The target is a DUF1211 domain-containing protein from Verrucomicrobiota, and the sequence here may be just one domain of it. Its binding site is a largely hydrophobic surface made of helices and a short loop.

Target sequence: MSDQNDKPLVSKAGIGFDLVLASLFFLFMREVLAGHVPSEDPTAITVVSTMSSIAMTGIFWIATNMLRVTWVDYSRNRDRK

The starting design is an 83-residue minibinder that lays two helices against this surface.

Starting sequence: PPPEEEEEEEEAKLKKANLAYIKSNASILLGAKSIALDFVEDTVETPAPGDEAKQKSFLSLVESIADIIIIIAVLLMAKILLN

The two are predicted to dock like this:
């Protein structure tokens, strides 16, 4: 039933782009935060930096999705000459 | 030509709607920040219990980065909708 539709492939490409950005942000944040973890145990540094970066990536993901929706809404309402 | 008073009212309503949308998104992002900071605080306390000064420094760094992300997102939304 739900297969009769006209959903554009563009929305899938947008999600893929968002996932790539979120992945890059996660890796960058993990490296940045690892140097600031208040511990000298390598396992604790890895766990804290990874879990903190996941939380930061959640904020980033929400922000990028809001921007995508905003851009789509703006483009839909804009008249071209 | 159509009356300019109707056009001005339409623009004012659109601007108010865009500002409300931006405020709502900013509120959601601030809520997400609060949840993330609580999670990070619990996570950093485990390996260094009782080391509050170092934990607080780490949390301040995380909060600063989160604030920068939120500010950039809000400014970009404003640029898209209000310019």
């Amino acid at each position: 039933m739900s297969d009769q539709n006209d959903k554009p492939l563009v929305s899938k490409a947008g999600i893929g782009f968002d996932l790539v950005l979120a992945s890059l942000f996660f890796l960058f944040m993990r490296e940045v935060l690892a140097g600031h973890v208040p511990s000298e145990d390598p396992t604790a540094i890895t766990v804290v930096s990874t879990m903190s970066s996941i939380a930061m990536t959640g904020i980033f993901w929400i922000a990028t999705n809001m921007l995508r929706v905003t851009w789509v809404d703006y483009s839909r309402n804009r008249d071209r000459k | 030509p159509p009356p300019e008073e109707e056009e001005e009212e339409e623009e004012a309503k659109l601007k108010k709607a865009n500002l409300a949308y931006i405020k709502s998104n900013a509120s959601i992002l601030l809520g997400a920040k609060s949840i993330a900071l609580d999670f990070v605080e619990d996570t950093v306390e485990t390996p260094a219990p009782g080391d509050e000064a170092k934990q607080k420094s780490f949390l301040s760094l995380v909060e600063s980065i989160a604030d920068i992300i939120i500010i950039i997102a809000v400014l970009l939304m404003a640029k898209i909708l209000l310019n």

Nothing here has been measured: all structures and effects on binding are computed.

## Mutant 1: A32I+V44L+Q55Y

In the binder, Ala32 grazes target Ile59 and Ile62, Val44 packs against target Pro38 and Val48, and Gln55 just reaches Pro38. With all three enlarged, predicted binding is about the same, and the starting design stays.

Ile32 and Tyr55 make fuller contact, and Leu44 keeps the valine's partners. However, binder Pro47 and Lys54 lose their contacts, which may cancel any gain.

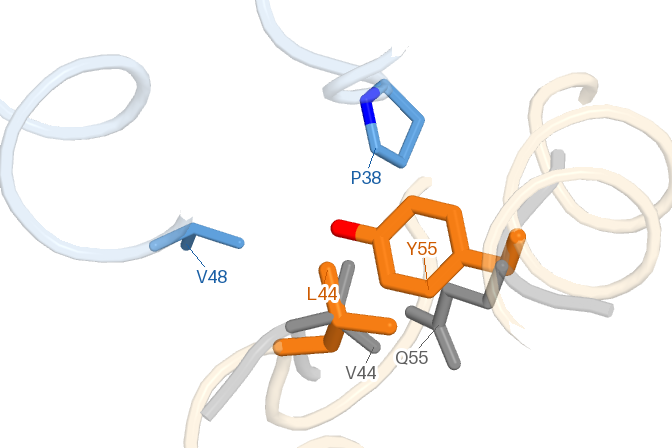
V44L and Q55Y beside target Pro38 and Val48, with old side chains gray, new ones orange and target residues blue. Throughout, dashed lines are the polar contacts of just the one model drawn; some don't hold up in repeat predictions, and the text doesn't count them.

## Mutant 2: L29Y+K33N+V44L

Binder Leu29 sits against target Ile62, Ala63 and Met66, Lys33 lies on target Ile59, and Val44 on Pro38 and Val48. This mutant ranks far worse.

Tyr29 shifts toward Ile59, keeping Ala63 but leaving Ile62 and Met66, while Asn33 hardly reaches Ile59. Leu44 holds its contacts. Binder Tyr21 also loses its hydrogen bond to target Thr70, so the bulky ring may be unsettling the first helix.

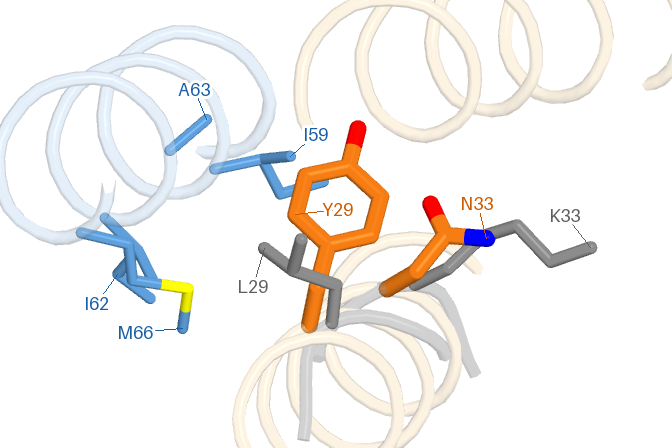
L29Y and K33N near target Ile59, Ile62, Ala63 and Met66.

## Mutant 3: L29N+L61N+A73V

Alongside Leu29, two residues of the binder's second helix change: Leu61, which rests on target Leu33 and His36, and Ala73, which brushes target Ala63 and Leu67. Predicted binding is far weaker.

No reliable bound structure emerges. A plausible cause is the replacement of two interface leucines with asparagines, whose amides are costly to bury without hydrogen-bond partners.

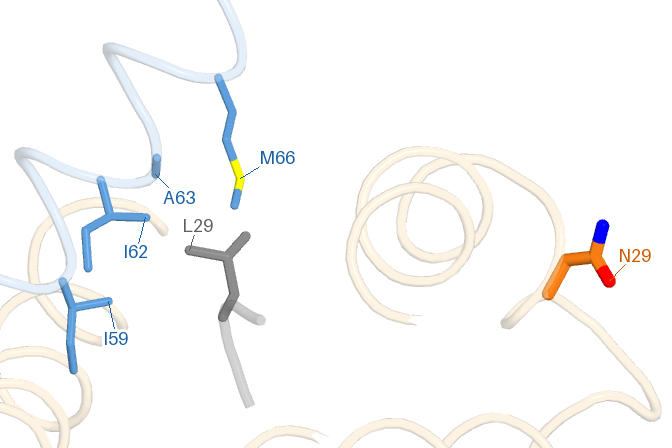
L29N, overlaid on the earlier pose, with target Ile59, Ile62, Ala63 and Met66.

## Mutant 4: Y21F+S34G+V62P

Binder Tyr21 packs against target Thr70 and hydrogen-bonds to it. Ser34 has no lasting contact, and Val62 touches target Leu33 and Met56. The mutant is predicted to bind far worse.

Its placement on the target is uncertain. Proline breaks a helix's backbone hydrogen bonding and glycine makes a helix more flexible, so damage to the binder's fold is a likely explanation.

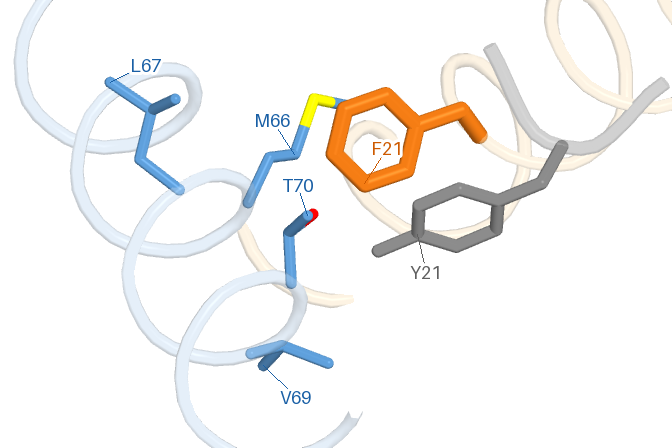
Y21F, overlaid on the earlier pose, with target Met66, Leu67, Val69 and Thr70.

## Mutant 5: L29H+A73T+I80V

Binder Leu29 and Ala73 both lie by target Ala63, while Ile80 packs against target Thr70, Trp71 and Tyr74. Together these changes rank worse.

Thr73 makes fuller contact with Ala63 and Leu67, and Val80 keeps the isoleucine's partners. His29 loses Met66, and binder Tyr21 stops packing against Thr70. A polar ring probably suits this greasy patch less well than leucine, although the other changes may contribute.

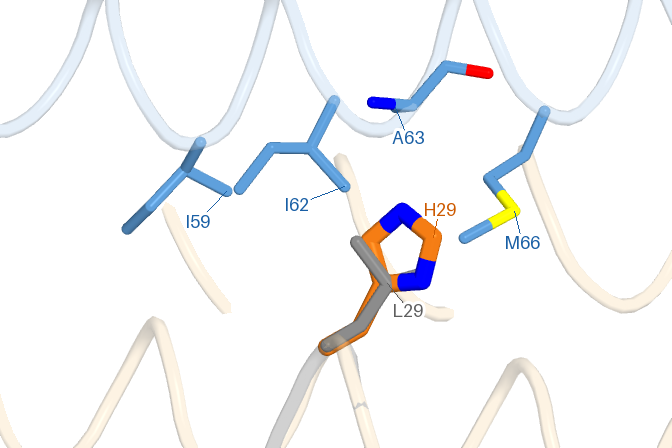
L29H among target Ile59, Ile62, Ala63 and Met66.

## Mutant 6: Y21F+E45K+I72T

Of these binder residues, only Tyr21 steadily touches the target, at Thr70. The ranking hardly moves, so the starting design remains the best design so far.

Phe21 lacks the hydroxyl for the hydrogen bond and only skims Thr70, while Lys45 and Thr72 stay clear of the target. The bond appears dispensable, perhaps because water can replace it at the edge of the site.

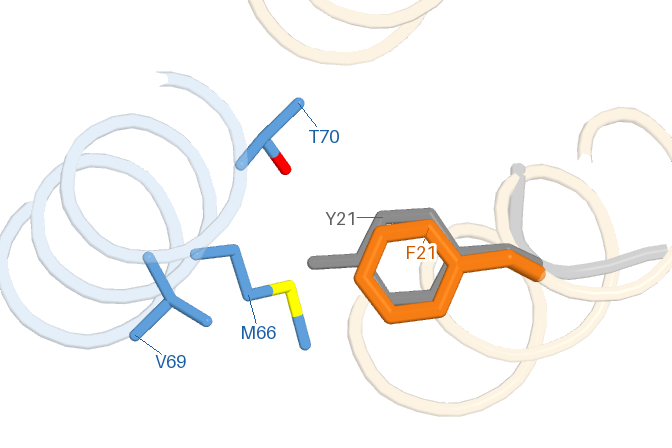
Y21F near target Met66, Val69 and Thr70.

## Mutant 7: L29F+K33L+L61N

Binder Leu29 and Lys33 cover the target stretch from Ile59 to Met66, and Leu61 meets target Leu33 and His36. A large drop in predicted binding follows.

There is no trustworthy pose to inspect. Phenylalanine may crowd position 29, and Asn61 may weaken the second helix's hydrophobic face, but these effects cannot be separated.

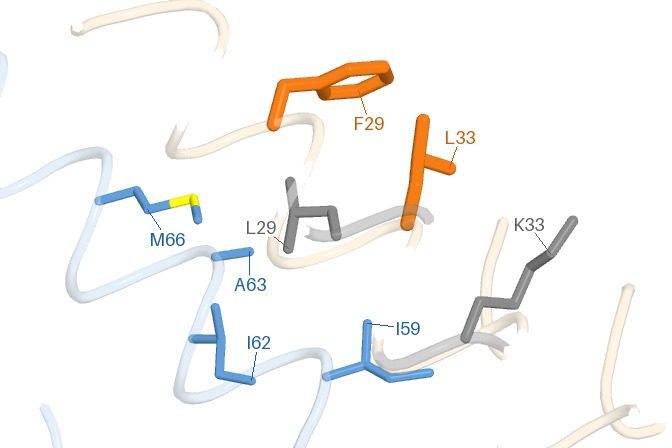
L29F and K33L, overlaid on the earlier pose, with target Ile59, Ile62, Ala63 and Met66.

## Mutant 8: Y21F+N25D+K33I

Along the binder's first helix, Tyr21, Asn25 and Lys33 contact target Thr70, Met66 and Ile59, respectively. This combination is predicted to bind worse.

Each new residue keeps the same packing partner, although the Thr70 hydrogen bond goes and binder Phe39 loses target Ala55. Since mutant 6 tolerates Y21F, suspicion falls on the other changes, particularly Asp25, which puts a charge against a methionine.

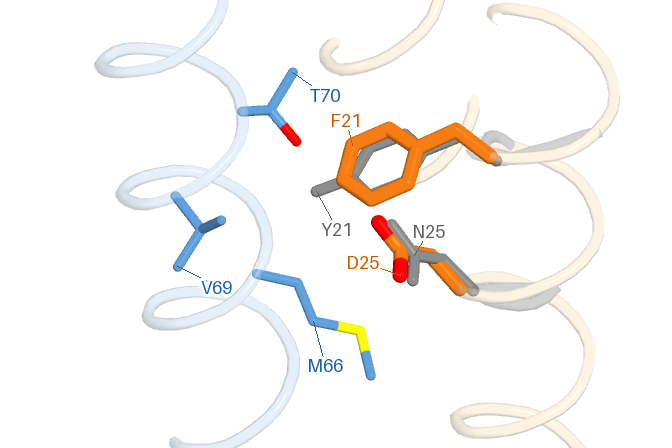
Y21F and N25D beside target Met66, Val69 and Thr70.

## Mutant 9: N25H+L29I+I80F

Binder Asn25 and Leu29 share target Met66, and Ile80 lies against target Thr70, Trp71 and Tyr74. Predicted binding is weaker.

All three replacements keep their predecessors' partners, so the contacts do not explain the loss. Side-chain shape may matter, since isoleucine branches closer to the backbone than leucine and both new rings need extra room.

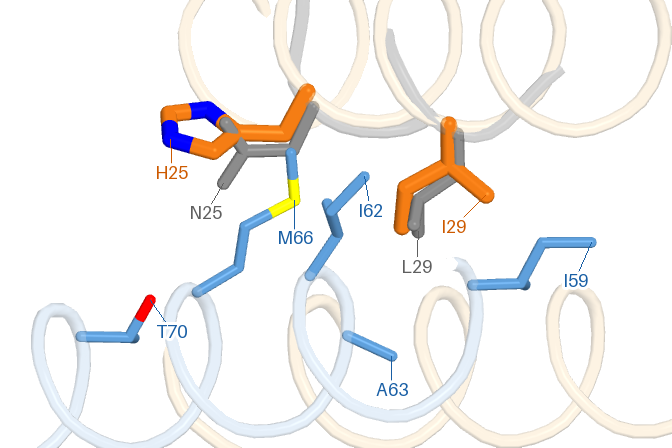
L29I and N25H with target Ile59, Ile62, Ala63, Met66 and Thr70.

## Mutant 10: Y21F+K23D+V62F

Binder Tyr21 bonds to target Thr70, Lys23 has no steady contact, and Val62 sits against target Leu33 and Met56. This mutant ranks about level with the starting design and is not kept.

Phe62 gives up Leu33 and spreads across Ser52, Ala55 and Met56, and binder Ile69 gains Met56. Meanwhile, binder Ala36 loses Ala55, Leu61 loses Leu33, and Phe21 only grazes Thr70. The ring evidently fits, but gains and losses may balance.

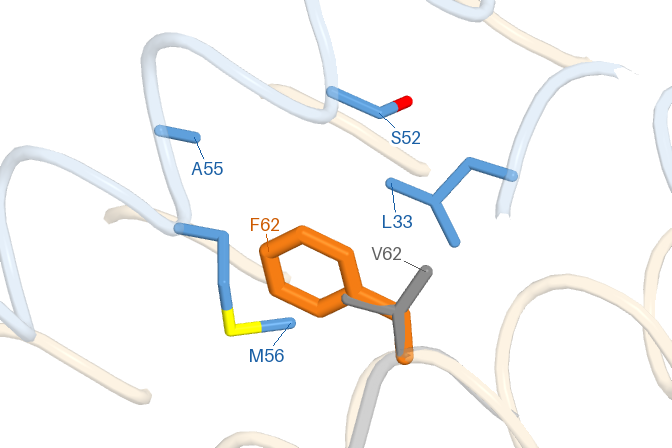
V62F among target Leu33, Ser52, Ala55 and Met56.

## Mutant 11: Y21F+T43I+P47F

Tyr21, on target Thr70, changes along with two residues at the far end of the same binder helix. Thr43 touches target Val48 and Met51, and Pro47 touches target Ala44 and Val48. Predicted binding is essentially unchanged, and nothing carries forward.

Ile43 keeps the threonine's partners, Phe47 moves onto target Val47, and Phe21 has little contact with Thr70. Binder Val44 comes away from Pro38 and Val48, so this looks like an even trade of hydrophobic contacts.

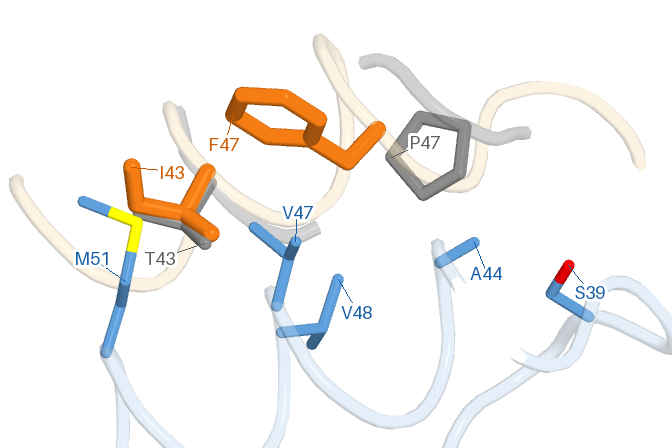
P47F and T43I with target Ser39, Ala44, Val47, Val48 and Met51.

## Mutant 12: Y21D+L61V+L81K

Binder Tyr21 and Leu81 both meet target Thr70, and Leu61 rests on target Leu33 and His36. The result ranks much the same, leaving the starting design in place.

Asp21 makes no steady contact, Val61 keeps only His36, and Lys81 still lies against Thr70. Binder Met77 picks up target Met66, which may compensate. Positions 21 and 81 seem peripheral enough to accept a charge.

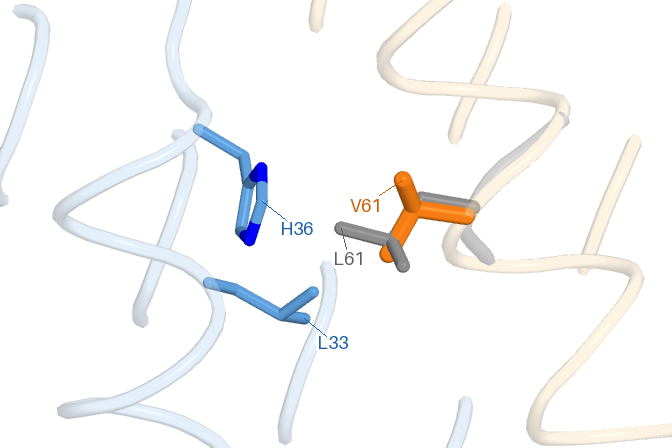
L61V beside target Leu33 and His36.

## Mutant 13: L19I+K56E+V62P

Binder Leu19 and Lys56 make no lasting contact, whereas Val62 packs against target Leu33 and Met56. The mutant ranks far worse.

Its binding mode cannot be predicted with confidence. Mutant 4 shares both V62P and this outcome, while phenylalanine is tolerated here, which points to proline disrupting the second helix.

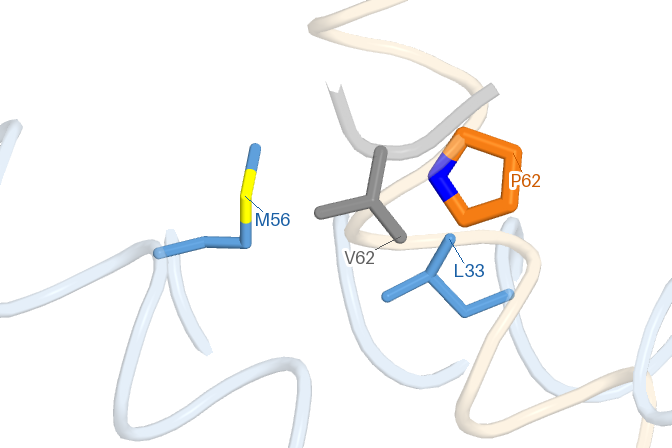
V62P, overlaid on the earlier pose, with target Leu33 and Met56.

## Mutant 14: P47F+V62F+A66S

Binder Pro47 contacts target Ala44 and Val48, Val62 contacts Leu33 and Met56, and Ala66 lightly touches Met56 and Ile59. The mutant is predicted to bind better and becomes the best design so far, with all three changes kept.

Phe47 lies on target Val47 and Met51, Phe62 covers Ser52, Ala55 and Met56, and Ser66 remains marginal. Binder Ile69 gains Met56, while Ala36 loses Ala55 and Val44 loosens from Pro38 and Val48.

The two rings probably cover the target helix more fully than the smaller residues they replace. Neither brings a gain in mutant 10 or 11, where each has different accompanying changes, so the credit belongs to the combination.

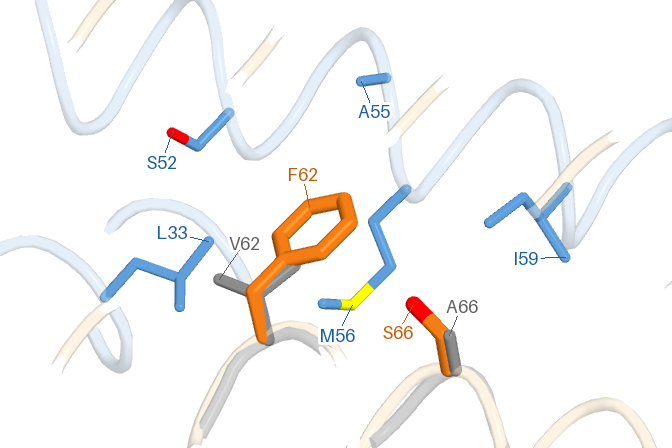
V62F and A66S with target Leu33, Ser52, Ala55, Met56 and Ile59.

## Mutant 15: P1G+L19E+S66A

In the best design so far, Pro1 and Leu19 have no steady target contact, and Ser66 skims target Met56 and Ile59. Predicted binding is stronger with these changes, and this mutant takes over as the best design so far.

The restored Ala66 packs against Met56, while Gly1 and Glu19 stay off the target. Alanine favors a helix and suits nonpolar surroundings better than serine, which could explain the gain, though the other changes may help indirectly.

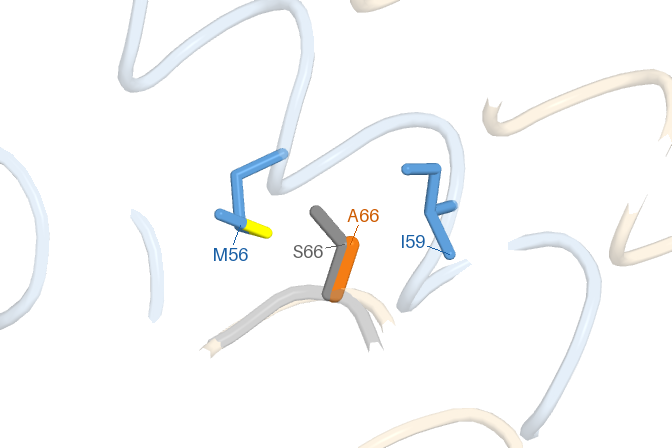
S66A next to target Met56 and Ile59.

## Mutant 16: Y21M+L29E+A73G

Binder Tyr21 bonds to target Thr70, Leu29 packs against Ile62, Ala63 and Met66, and Ala73 brushes Ala63 and Leu67. This mutant ranks worse than mutant 15.

Glu29 keeps Ile62 and Ala63 and hydrogen-bonds to the Ala63 backbone, but loses Met66. Met21 and Gly73 make only faint contact, and binder Ala36 loses target Ile59. The new bond probably cannot repay the cost of burying a charge, and glycine may loosen the second helix.

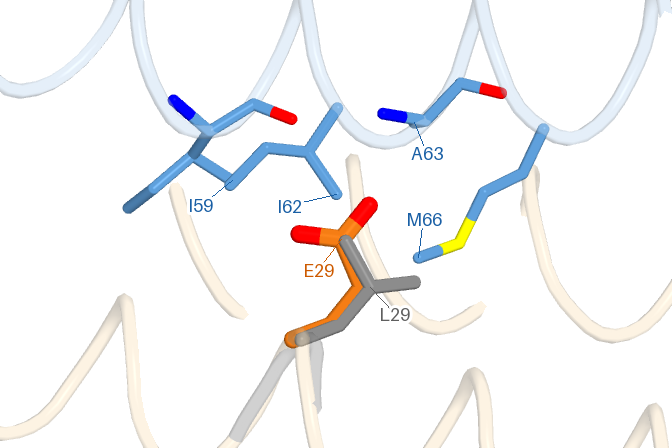
L29E among target Ile59, Ile62, Ala63 and Met66.

## Mutant 17: L29A+V44T+F58V

Binder Leu29 sits on its patch around target Ala63, and Val44 now only grazes Pro38 and Val48. Phe58 nestles among target Leu33, His36, Val37, Pro38, Val48 and Ser52. Predicted binding is far weaker than for mutant 15.

Ala29 scarcely reaches Met66, and Val58 retains only His36. Thr44 packs against Pro38, and binder Leu61 and Phe62 pick up Leu33 and Ile59, respectively. These additions apparently cannot make up for shrinking two large hydrophobic side chains.

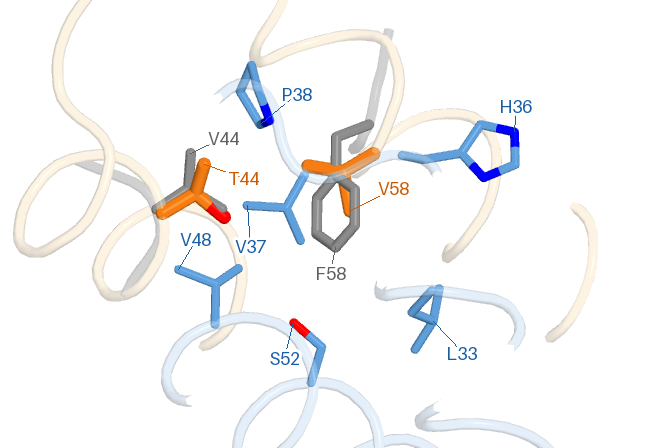
F58V and V44T with target Leu33, His36, Val37, Pro38, Val48 and Ser52.

## The final design

Mutant 15 is the best overall, ranking far better than the starting design with a confidently predicted interface. Its net changes are P1G+L19E+P47F+V62F.

Final sequence: GPPEEEEEEEEAKLKKANEAYIKSNASILLGAKSIALDFVEDTVETFAPGDEAKQKSFLSLFESIADIIIIIAVLLMAKILLN

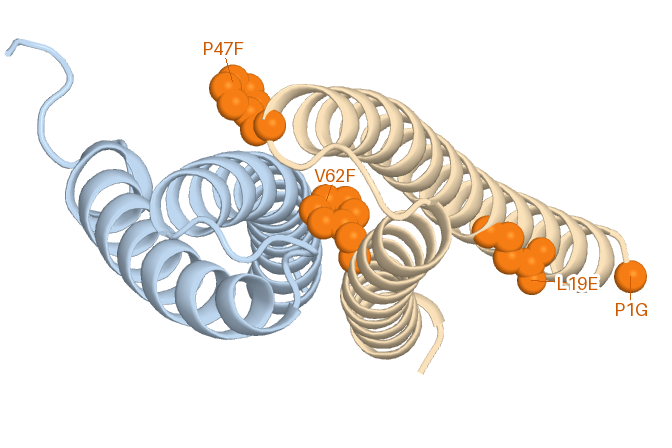
The final complex, with the target pale blue, the binder pale orange and side chains that differ from the start as orange spheres.

## What this target wants from a binder

The predictions favor two intact helices presenting well-fitted hydrophobic side chains. Binder position 29 prefers leucine against target Ile62, Ala63 and Met66: every mutant replacing it ranks worse, though each carries other changes too. Phe58 fills the pocket by the target's Val37 and Pro38 loop and appears to need its bulk.

Phenylalanines at binder positions 47 and 62 are favored together, covering the target helix from Val47 to Met56, with a small alanine at 66. Binder Phe39, Ile65, Ile69, Leu76 and Ile80 extend the nonpolar face, and position 61 accepts leucine or valine. Positions 21 and 81 are forgiving, and the hydrogen bond to target Thr70 seems optional.

The predictions argue against proline at binder position 62, polar or charged residues at 29, and shrinking 29 and 58 together. Asparagine at 61 and aspartate at 25 are also suspect. Extra contacts alone do not ensure a better ranking, especially when neighboring residues lose theirs.